Biochemist: The target is the guanine nucleotide exchange factor MSS4 homolog from Tetranychidae, with this sequence: MEQAAQSDVVQFNESKIICKKCSCLILRPKQAKFIEKKIELPVVATRKDEDCVKEVLNNHLLVESIYTYENMGFSNTVEGVKYLVCAECEYGPVGCMNNNEKTSFLSLDRVIQEKE

The starting binder is an antibody Fv, numbered sequentially along each chain: VH: QVQLKESGPDLVQPSQTLSLTCTVSGFSLRIFAVHWVRQPPGKGLEWVGTLDVDGDTSYNSALKSRLSISRDTSKNQVFLKLSSLETEDTAMYYCTRGGGDGDPVKNLDYWGQGTSVTVSS VL: DIQMTQTTSSLSASLGDRVTFSCRASQDISKELNWYQQKPDGTVKLLIFYASKLQSGVPSRFSGSGSGTDYSLTIANLEQEDFATYFCQQVYSSPLTFGSGTKLEIK

Predicted structure:
């Protein structure tokens, strides 16, 4: 059950997090905090003309250490930011990390919280 | 399907330059670094060097003066050149996927099968 | 350079046994330590990263522990496919050094 958008209390993900494309495990339960923050990410392109388009996403998991991820790739640095992709199939961007920081954001709209 | 495959000569002479190619598929060189690791016969694994996602190299200090790692991203290939070969450079050579020294991911999660190189006159 | 010491070069054990491999770093490496399995045919596989995290697809009978300079890999209920050589590697700083390896042999 997702609680981040509805709660003033910091909560951890209760469900494991999997890739939308290949279903590989990204995060185990209770590993990352829900956070509301405006973050601009490139859209997940389904057409060539969508490659440069960005959108603002508001609901994320804050991940304190890169070692918390089970399967995550980190792009080359673009304007001070690394983009996160599935390590198995490269679906993404599913999140971002500021260069020189250990923390990263995984966007809830870009992953599946596996219920039950 | 992440795959790495090493190729190159199996027998070279001392003082020559070893040239090996790692051909990758199933991942982008802009997302994952490639490392070279070698293993002399009957001995342990030795990290040779890394080419990271930004194109920067990091080399084992023992080999640095003779070593060059480069890539051709359009061909999905990473190259190892080791000059002034000695018999002690005889080893199995592996390429493997991971993060670079400056990258957040440093796990070597996928390995090639290795290619055997003998340095002998 | 950070030295990685695996003092035991070989261990003998029987199917179903529990074994523990030791690895010591010459300085604190803040759990930035990986374990690898090398089969007799030369294939290499990541087992454990960040001292204790199990790589995807690795059986749960494998576990890792440790901090600071002292680290261990444990295999419970040994199976036939587990007879191989095990290497630790620090990834704290370049050069990314390996231990000398411990070979696990069937008794």
């Amino acid at each position: 059950m997702e609680q981040a958008a509805q709660s003033d209390v910091v909560q951890f993900n209760e469900s494991k997090i999997i890739c939308k494309k290949c279903s590989c495990l990204i995060l185990r339960p209770k590993q990352a905090k829900f956070i509301e923050k405006k973050i601009e990410l490139p859209v997940v392109a389904t057409r060539k003309d969508e490659d440069c388009v960005k959108e603002v996403l508001n609901n994320h998991l804050l991940v304190e250490s890169i070692y918390t991820y089970e399967n995550m790739g980190f792009s080359n640095t673009v304007e001070g930011v690394k983009y996160l992709v599935c390590a198995e199939c490269e679906y993404g961007p599913v999140g971002c990390m500021n260069n020189n920081e250990k923390t990263s954001f995984l966007s809830l709209d870009r992953v599946i919280q596996e219920k039950e | 399907q992440v795959q790495l495959k090493e190729s190159g000569p199996d027998l070279v002479q001392p003082s020559q330059t070893l040239s090996l190619t790692c051909t990758v598929s199933g991942f982008s060189l802009r997302i994952f670094a490639v490392h070279w690791v070698r293993q002399p016969p009957g001995k342990g694994l030795e990290w040779v060097g890394t080419l990271d996602v930004d194109g920067d190299t990091s080399y084992n200090s023992a080999l640095k003066s003779r070593l060059s790692i480069s890539r051709d991203t359009s061909k999905n290939q990473v190259f190892l050149k080791l000059s002034s070969l000695e018999t002690e450079d005889t080893a199995m050579y592996y390429c493997t996927r991971g993060g670079g020294d400056g990258d957040p991911v440093k796990n070597l999660d996928y390995w090639g099968q290795g290619t055997s190189v003998t340095v002998s006159s | 350079d950070i030295q990685m010491t695996q003092t035991t070069s070989s261990l003998s054990a029987s199917l179903g046994d529990r074994v523990t491999f030791s690895c010591r770093a010459s300085q604190d490496i803040s759990k930035e330590l990986n374990w690898y399995q090398q089969k007799p045919d030369g294939t290499v596989k990541l087992l454990i990263f960040y001292a204790s995290k199990l790589q995807s697809g690795v059986p749960s009978r494998f576990s890792g522990s440790g901090s600071g300079t002292d680290y261990s890999l444990t295999i419970a209920n040994l199976e036939q496919e587990d007879f191989a050589t095990y290497f630790c590697q620090q990834v704290y700083s370049s050069p990314l050094t390996f231990g000398s390896g411990t070979k696990l042999e069937i008794k």

Where does it sit?

Structural biologist: The site is mostly loops: target Y69, E70, G73 to T77, V85, A87, E88 and E90. Target I66, Y67 and T68 are helical, and K82 lies on a strand. All the structures and binding effects we discuss are computed, and none is measured.

Biochemist: Heavy-chain V53, in CDR-H2, rests against target S75 and N76. Does the V53→I candidate show enhanced affinity over the starting design?

Structural biologist: No, its predicted affinity is greatly diminished, and no reliable bound arrangement emerges. Isoleucine adds just one carbon, so there may be little spare room against this loop.

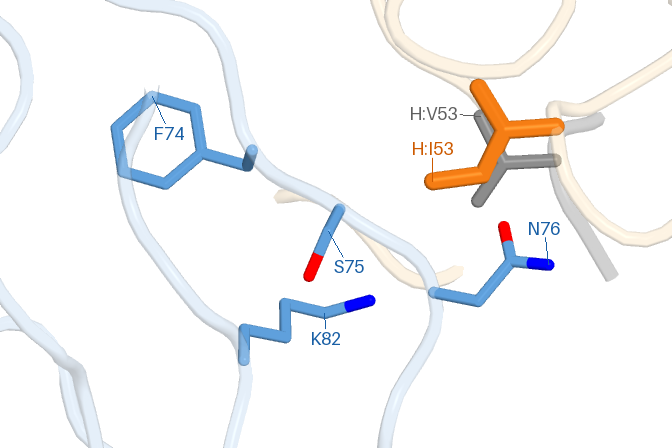
Heavy-chain V53→I near target F74, S75, N76 and K82, with the old side chain gray, the new one orange and target residues blue. Here and below, any dashes link polar atoms that lie close in one sampled model; some don't hold up in repeat predictions, and the text doesn't count them.

Biochemist: With heavy-chain V53→N at that same contact, is binding tighter or looser?

Structural biologist: Much looser, by prediction, again without a dependable placement. A polar amide might seem suited to serine and asparagine neighbors, but it probably sheds water without finding well-aligned hydrogen-bond partners. We keep valine.

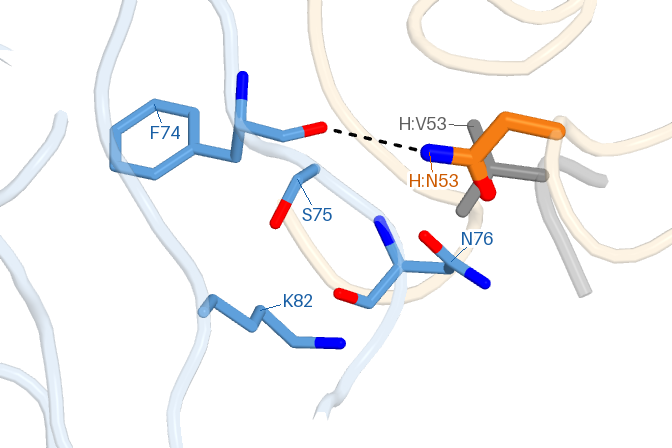
Heavy-chain V53→N beside target F74, S75, N76 and K82.

Biochemist: Light-chain Y50, in CDR-L2, lies against target Y67. Is Y50→D likely to make the binder stickier?

Structural biologist: No, likely far less sticky, and the modelled complex is uncertain. Aspartate presumably cannot replace the broad ring that covers Y67, and it brings negative charge toward an already acidic site.

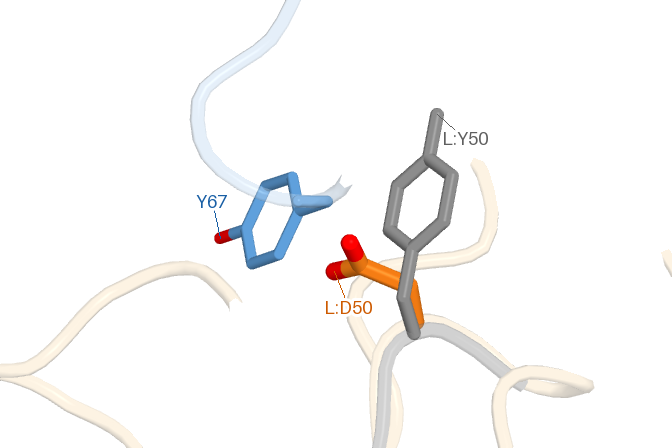
Light-chain Y50→D with target Y67, the variant overlaid on the earlier design's pose.

Biochemist: Heavy-chain I31, in CDR-H1, nestles among target G73, S75, V85 and E90. Is I31→K a neutral change?

Structural biologist: No, it is predicted to be highly detrimental, with no trustworthy pose. Although lysine could in principle pair with E90, the position seems to need a branched, nonpolar group against G73 and V85, where a charge would be costly to bury.

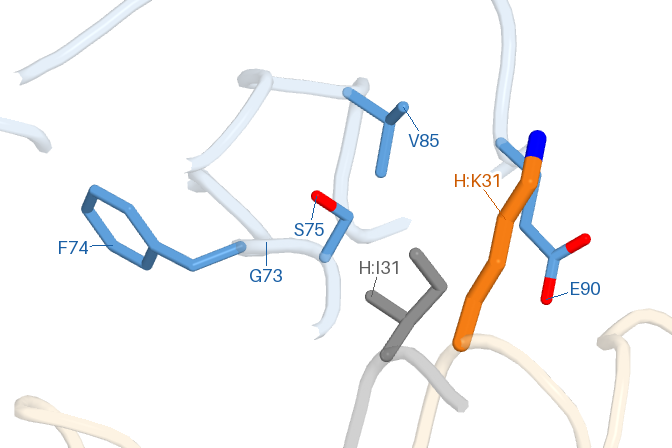
Heavy-chain I31→K among target G73, F74, S75, V85 and E90.

Biochemist: Next door, heavy-chain R30 makes a backbone-to-backbone hydrogen bond with target N76. Does R30→N undermine what the starting design does well?

Structural biologist: No, it builds on it, with better predicted binding. The backbone bond stays, the asparagine now packs against N76, and heavy-chain S28 adds a hydrogen bond to target E90. A shorter, uncharged side chain may settle against the loop more easily. This becomes the working design.

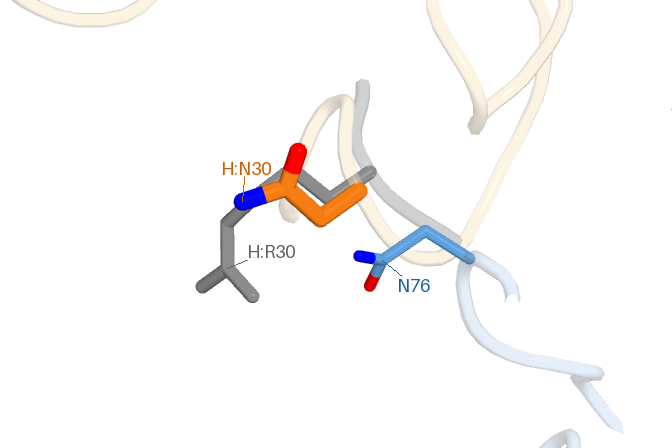
Heavy-chain R30→N next to target N76.

Biochemist: In that design, heavy-chain V53 leans on target N76. After V53→P, does binding go down?

Structural biologist: Yes, computed binding drops steeply. Proline holds no lasting contact with the target, and both the new S28 hydrogen bond and the N30 packing disappear. Its ring may distort the CDR-H2 backbone and unsettle neighboring CDR-H1. Valine stays.

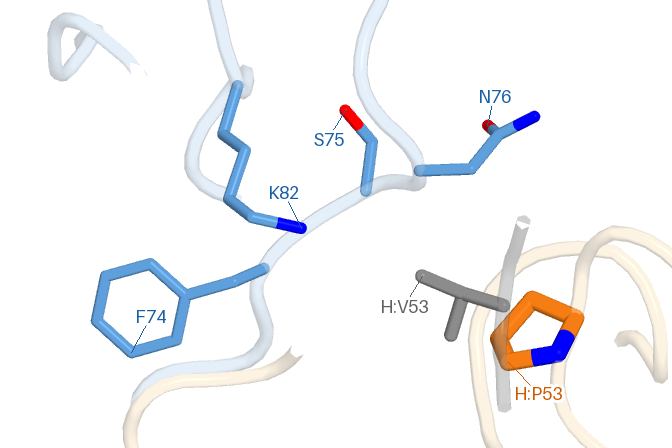
Heavy-chain V53→P alongside target F74, S75, N76 and K82.

Biochemist: Light-chain K53, in CDR-L2, touches target Y67 and forms a salt bridge with E70. Does K53→I enhance affinity over the working design?

Structural biologist: No, expected affinity is severely diminished, and the binder finds no convincing position. Isoleucine offers nonpolar surface for Y67 but no charge for E70, which suggests that the lysine's amino group matters.

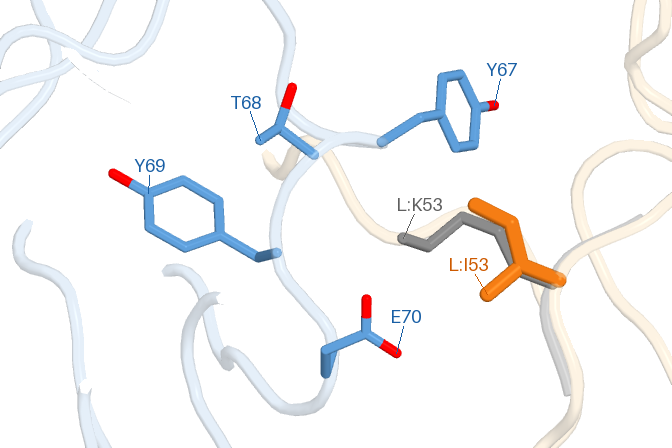
Light-chain K53→I near target Y67, T68, Y69 and E70, the variant superposed on the earlier design's pose.

Biochemist: Heavy-chain R97, at the base of CDR-H3, hydrogen-bonds to the backbone of target A87. Does R97→Y bind more tightly or more loosely?

Structural biologist: Far more loosely in the prediction, which leaves the docking unresolved. A rigid tyrosine probably cannot reach that backbone as arginine does, and it also removes a positive charge near target E88 and E90.

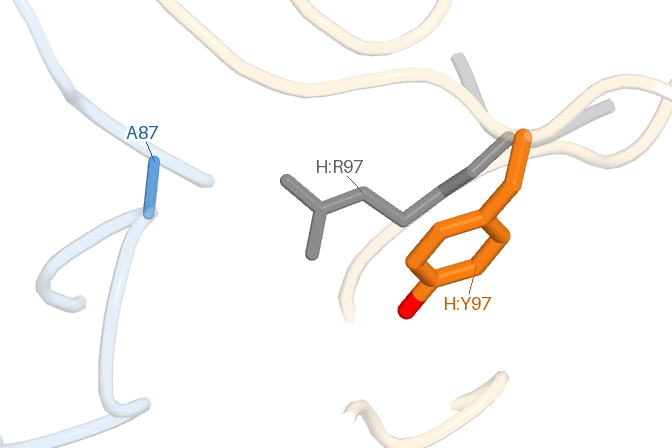
Heavy-chain R97→Y by target A87.

Biochemist: At the other end of CDR-H3, heavy-chain Y110 hydrogen-bonds to target E88. Is Y110→R likely to be stickier?

Structural biologist: No, stickiness is predicted to be about unchanged. Arginine makes a salt bridge with E88, apparently an even trade for the hydrogen bond, perhaps because water competes for the charges. The working design keeps tyrosine.

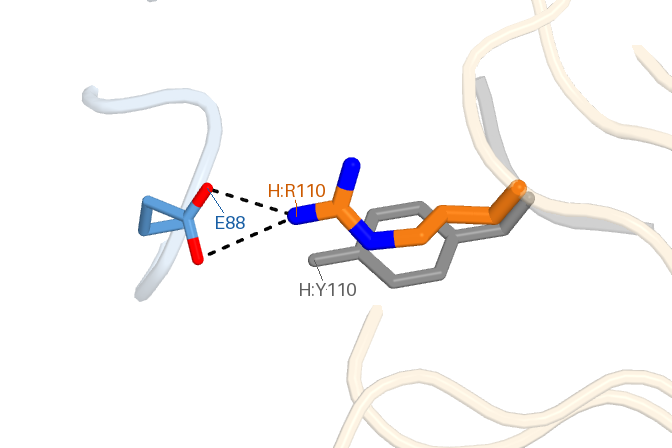
Heavy-chain Y110→R with target E88.

Biochemist: Heavy-chain D101, within CDR-H3, has no persistent contact with the target. Is D101→G neutral?

Structural biologist: No, it is predicted to be beneficial. The glycine only grazes target Y69, E70, N71 and M72, but heavy-chain D103 now packs against target I66, and light-chain F49 against target E70. Removing a negative charge near E70, along with freeing the backbone, may let the loop fit more closely. We carry this forward with N30.

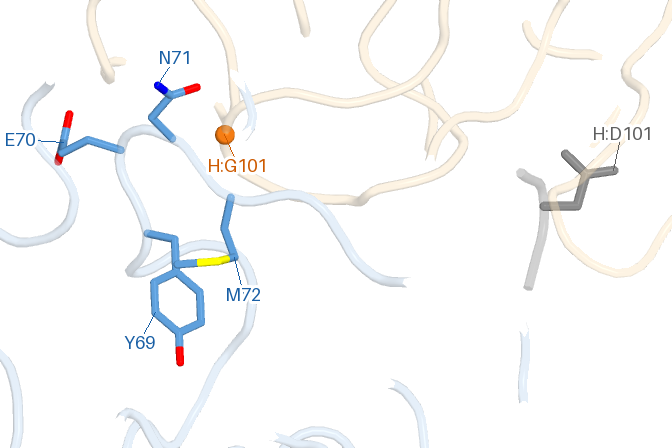
Heavy-chain D101→G near target Y69, E70, N71 and M72, the old binder overlaid on the new pose.

Biochemist: Heavy-chain N30 has its backbone bond and packing with target N76. Does N30→L undermine the working design?

Structural biologist: No, it keeps pace in modelled binding. Leucine preserves both interactions, though light-chain F49 loses touch with target E70. The amide therefore seems dispensable, and a medium-sized, uncharged side chain may be enough. N30 remains.

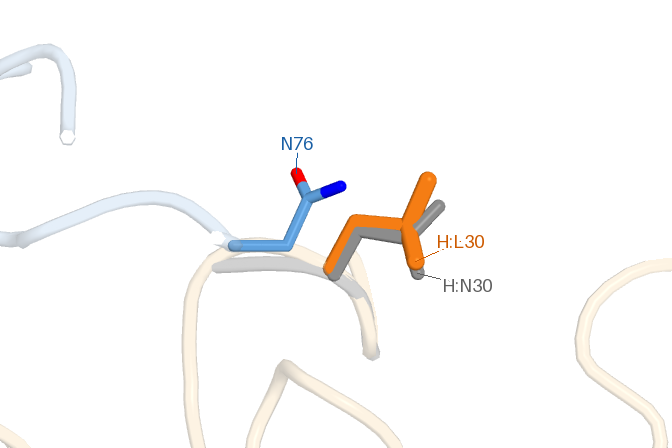
Heavy-chain N30→L beside target N76.

Biochemist: Heavy-chain D54, in CDR-H2, now packs against target N76, hydrogen-bonds to both the backbone and side chain of T77, and forms a salt bridge with K82. Does binding fall after D54→Y?

Structural biologist: Yes, it is predicted to fall sharply, and no credible pose remains. A small carboxylate can serve T77 and K82 together, whereas tyrosine lacks the charge and is probably too bulky. We retain aspartate.

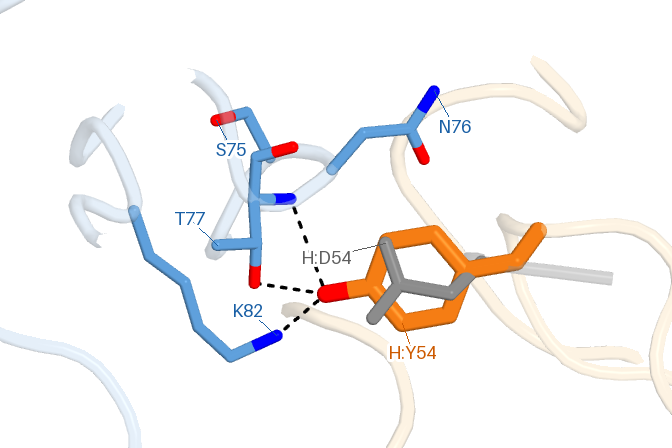
Heavy-chain D54→Y near target S75, N76, T77 and K82.

Biochemist: Heavy-chain D103, in CDR-H3, starts out paired with target K82, but in the working design it lies against I66 and Y67. Does D103→G enhance affinity?

Structural biologist: Yes, predicted affinity is enhanced. The glycine makes no stable contact itself, while heavy-chain V105 moves onto I66 and Y67. Heavy-chain P104 gives up target F74, and light-chain F49 gives up target E70. The likely gain is that a nonpolar side chain replaces a carboxylate on a hydrophobic patch. This is the new working design.

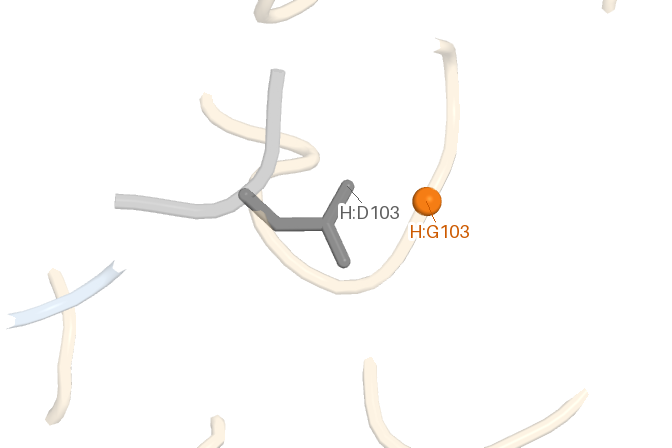
Heavy-chain D103→G, the old binder overlaid on the new pose, with no target residue close enough to draw.

Biochemist: Light-chain K53 now hydrogen-bonds to the backbone of target Y67 and T68, besides its salt bridge with E70. Is K53→A a tighter or looser binder?

Structural biologist: Much looser, according to the prediction. Alanine keeps no regular contact, and the binder shifts. Heavy-chain G102 gains a backbone-to-backbone hydrogen bond with target E70, but heavy-chain V105 leaves I66 and Y67. Since isoleucine also fares badly, I infer that lysine's charged tip helps anchor the binder. K53 stays.

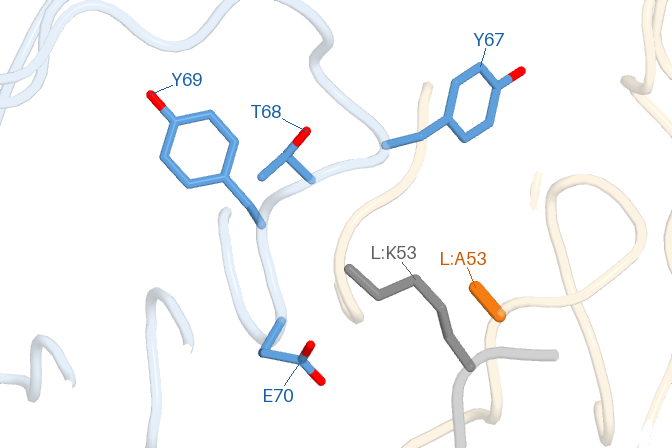
Light-chain K53→A near target Y67, T68, Y69 and E70.

Biochemist: Which design comes out best overall?

Structural biologist: The one combining heavy-chain R30→N, D101→G and D103→G. It is predicted to bind far better than the starting design, with a confidently modelled interface. Its sequence is: VH: QVQLKESGPDLVQPSQTLSLTCTVSGFSLNIFAVHWVRQPPGKGLEWVGTLDVDGDTSYNSALKSRLSISRDTSKNQVFLKLSSLETEDTAMYYCTRGGGGGGPVKNLDYWGQGTSVTVSS VL: DIQMTQTTSSLSASLGDRVTFSCRASQDISKELNWYQQKPDGTVKLLIFYASKLQSGVPSRFSGSGSGTDYSLTIANLEQEDFATYFCQQVYSSPLTFGSGTKLEIK

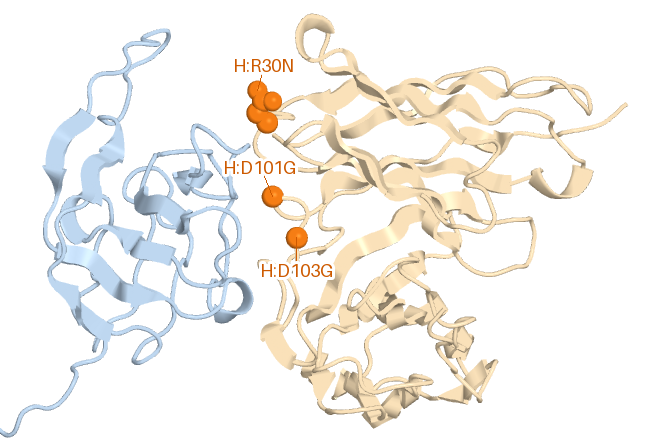
The whole final complex, with the target pale blue, the binder pale orange and side chains that differ from the start as orange spheres.

Biochemist: So what does this target want from a binder?

Structural biologist: Along the target loop from G73 to T77, the predictions favor a close fit: nonpolar heavy-chain I31, compact V53, and a medium-sized, uncharged residue at heavy-chain 30. Heavy-chain S28 and F32 also contact this end of the site, though no candidate tests them.

They favor specific charge pairs too: heavy-chain D54 with target K82, and light-chain K53 with target E70. Target E88 accepts either tyrosine or arginine at heavy-chain 110. Heavy-chain R97 appears worth keeping, although its bond to A87 is not evident in the final model.

At target I66 and Y67, the predictions favor aromatic and nonpolar cover from light-chain Y50 and heavy-chain P104 and V105, with glycine at heavy-chain 101 and 103. They argue against aspartate at those two positions or at light-chain 50, lysine at heavy-chain 31, extra bulk, polarity or proline at heavy-chain 53, and any loss of the two charge pairs.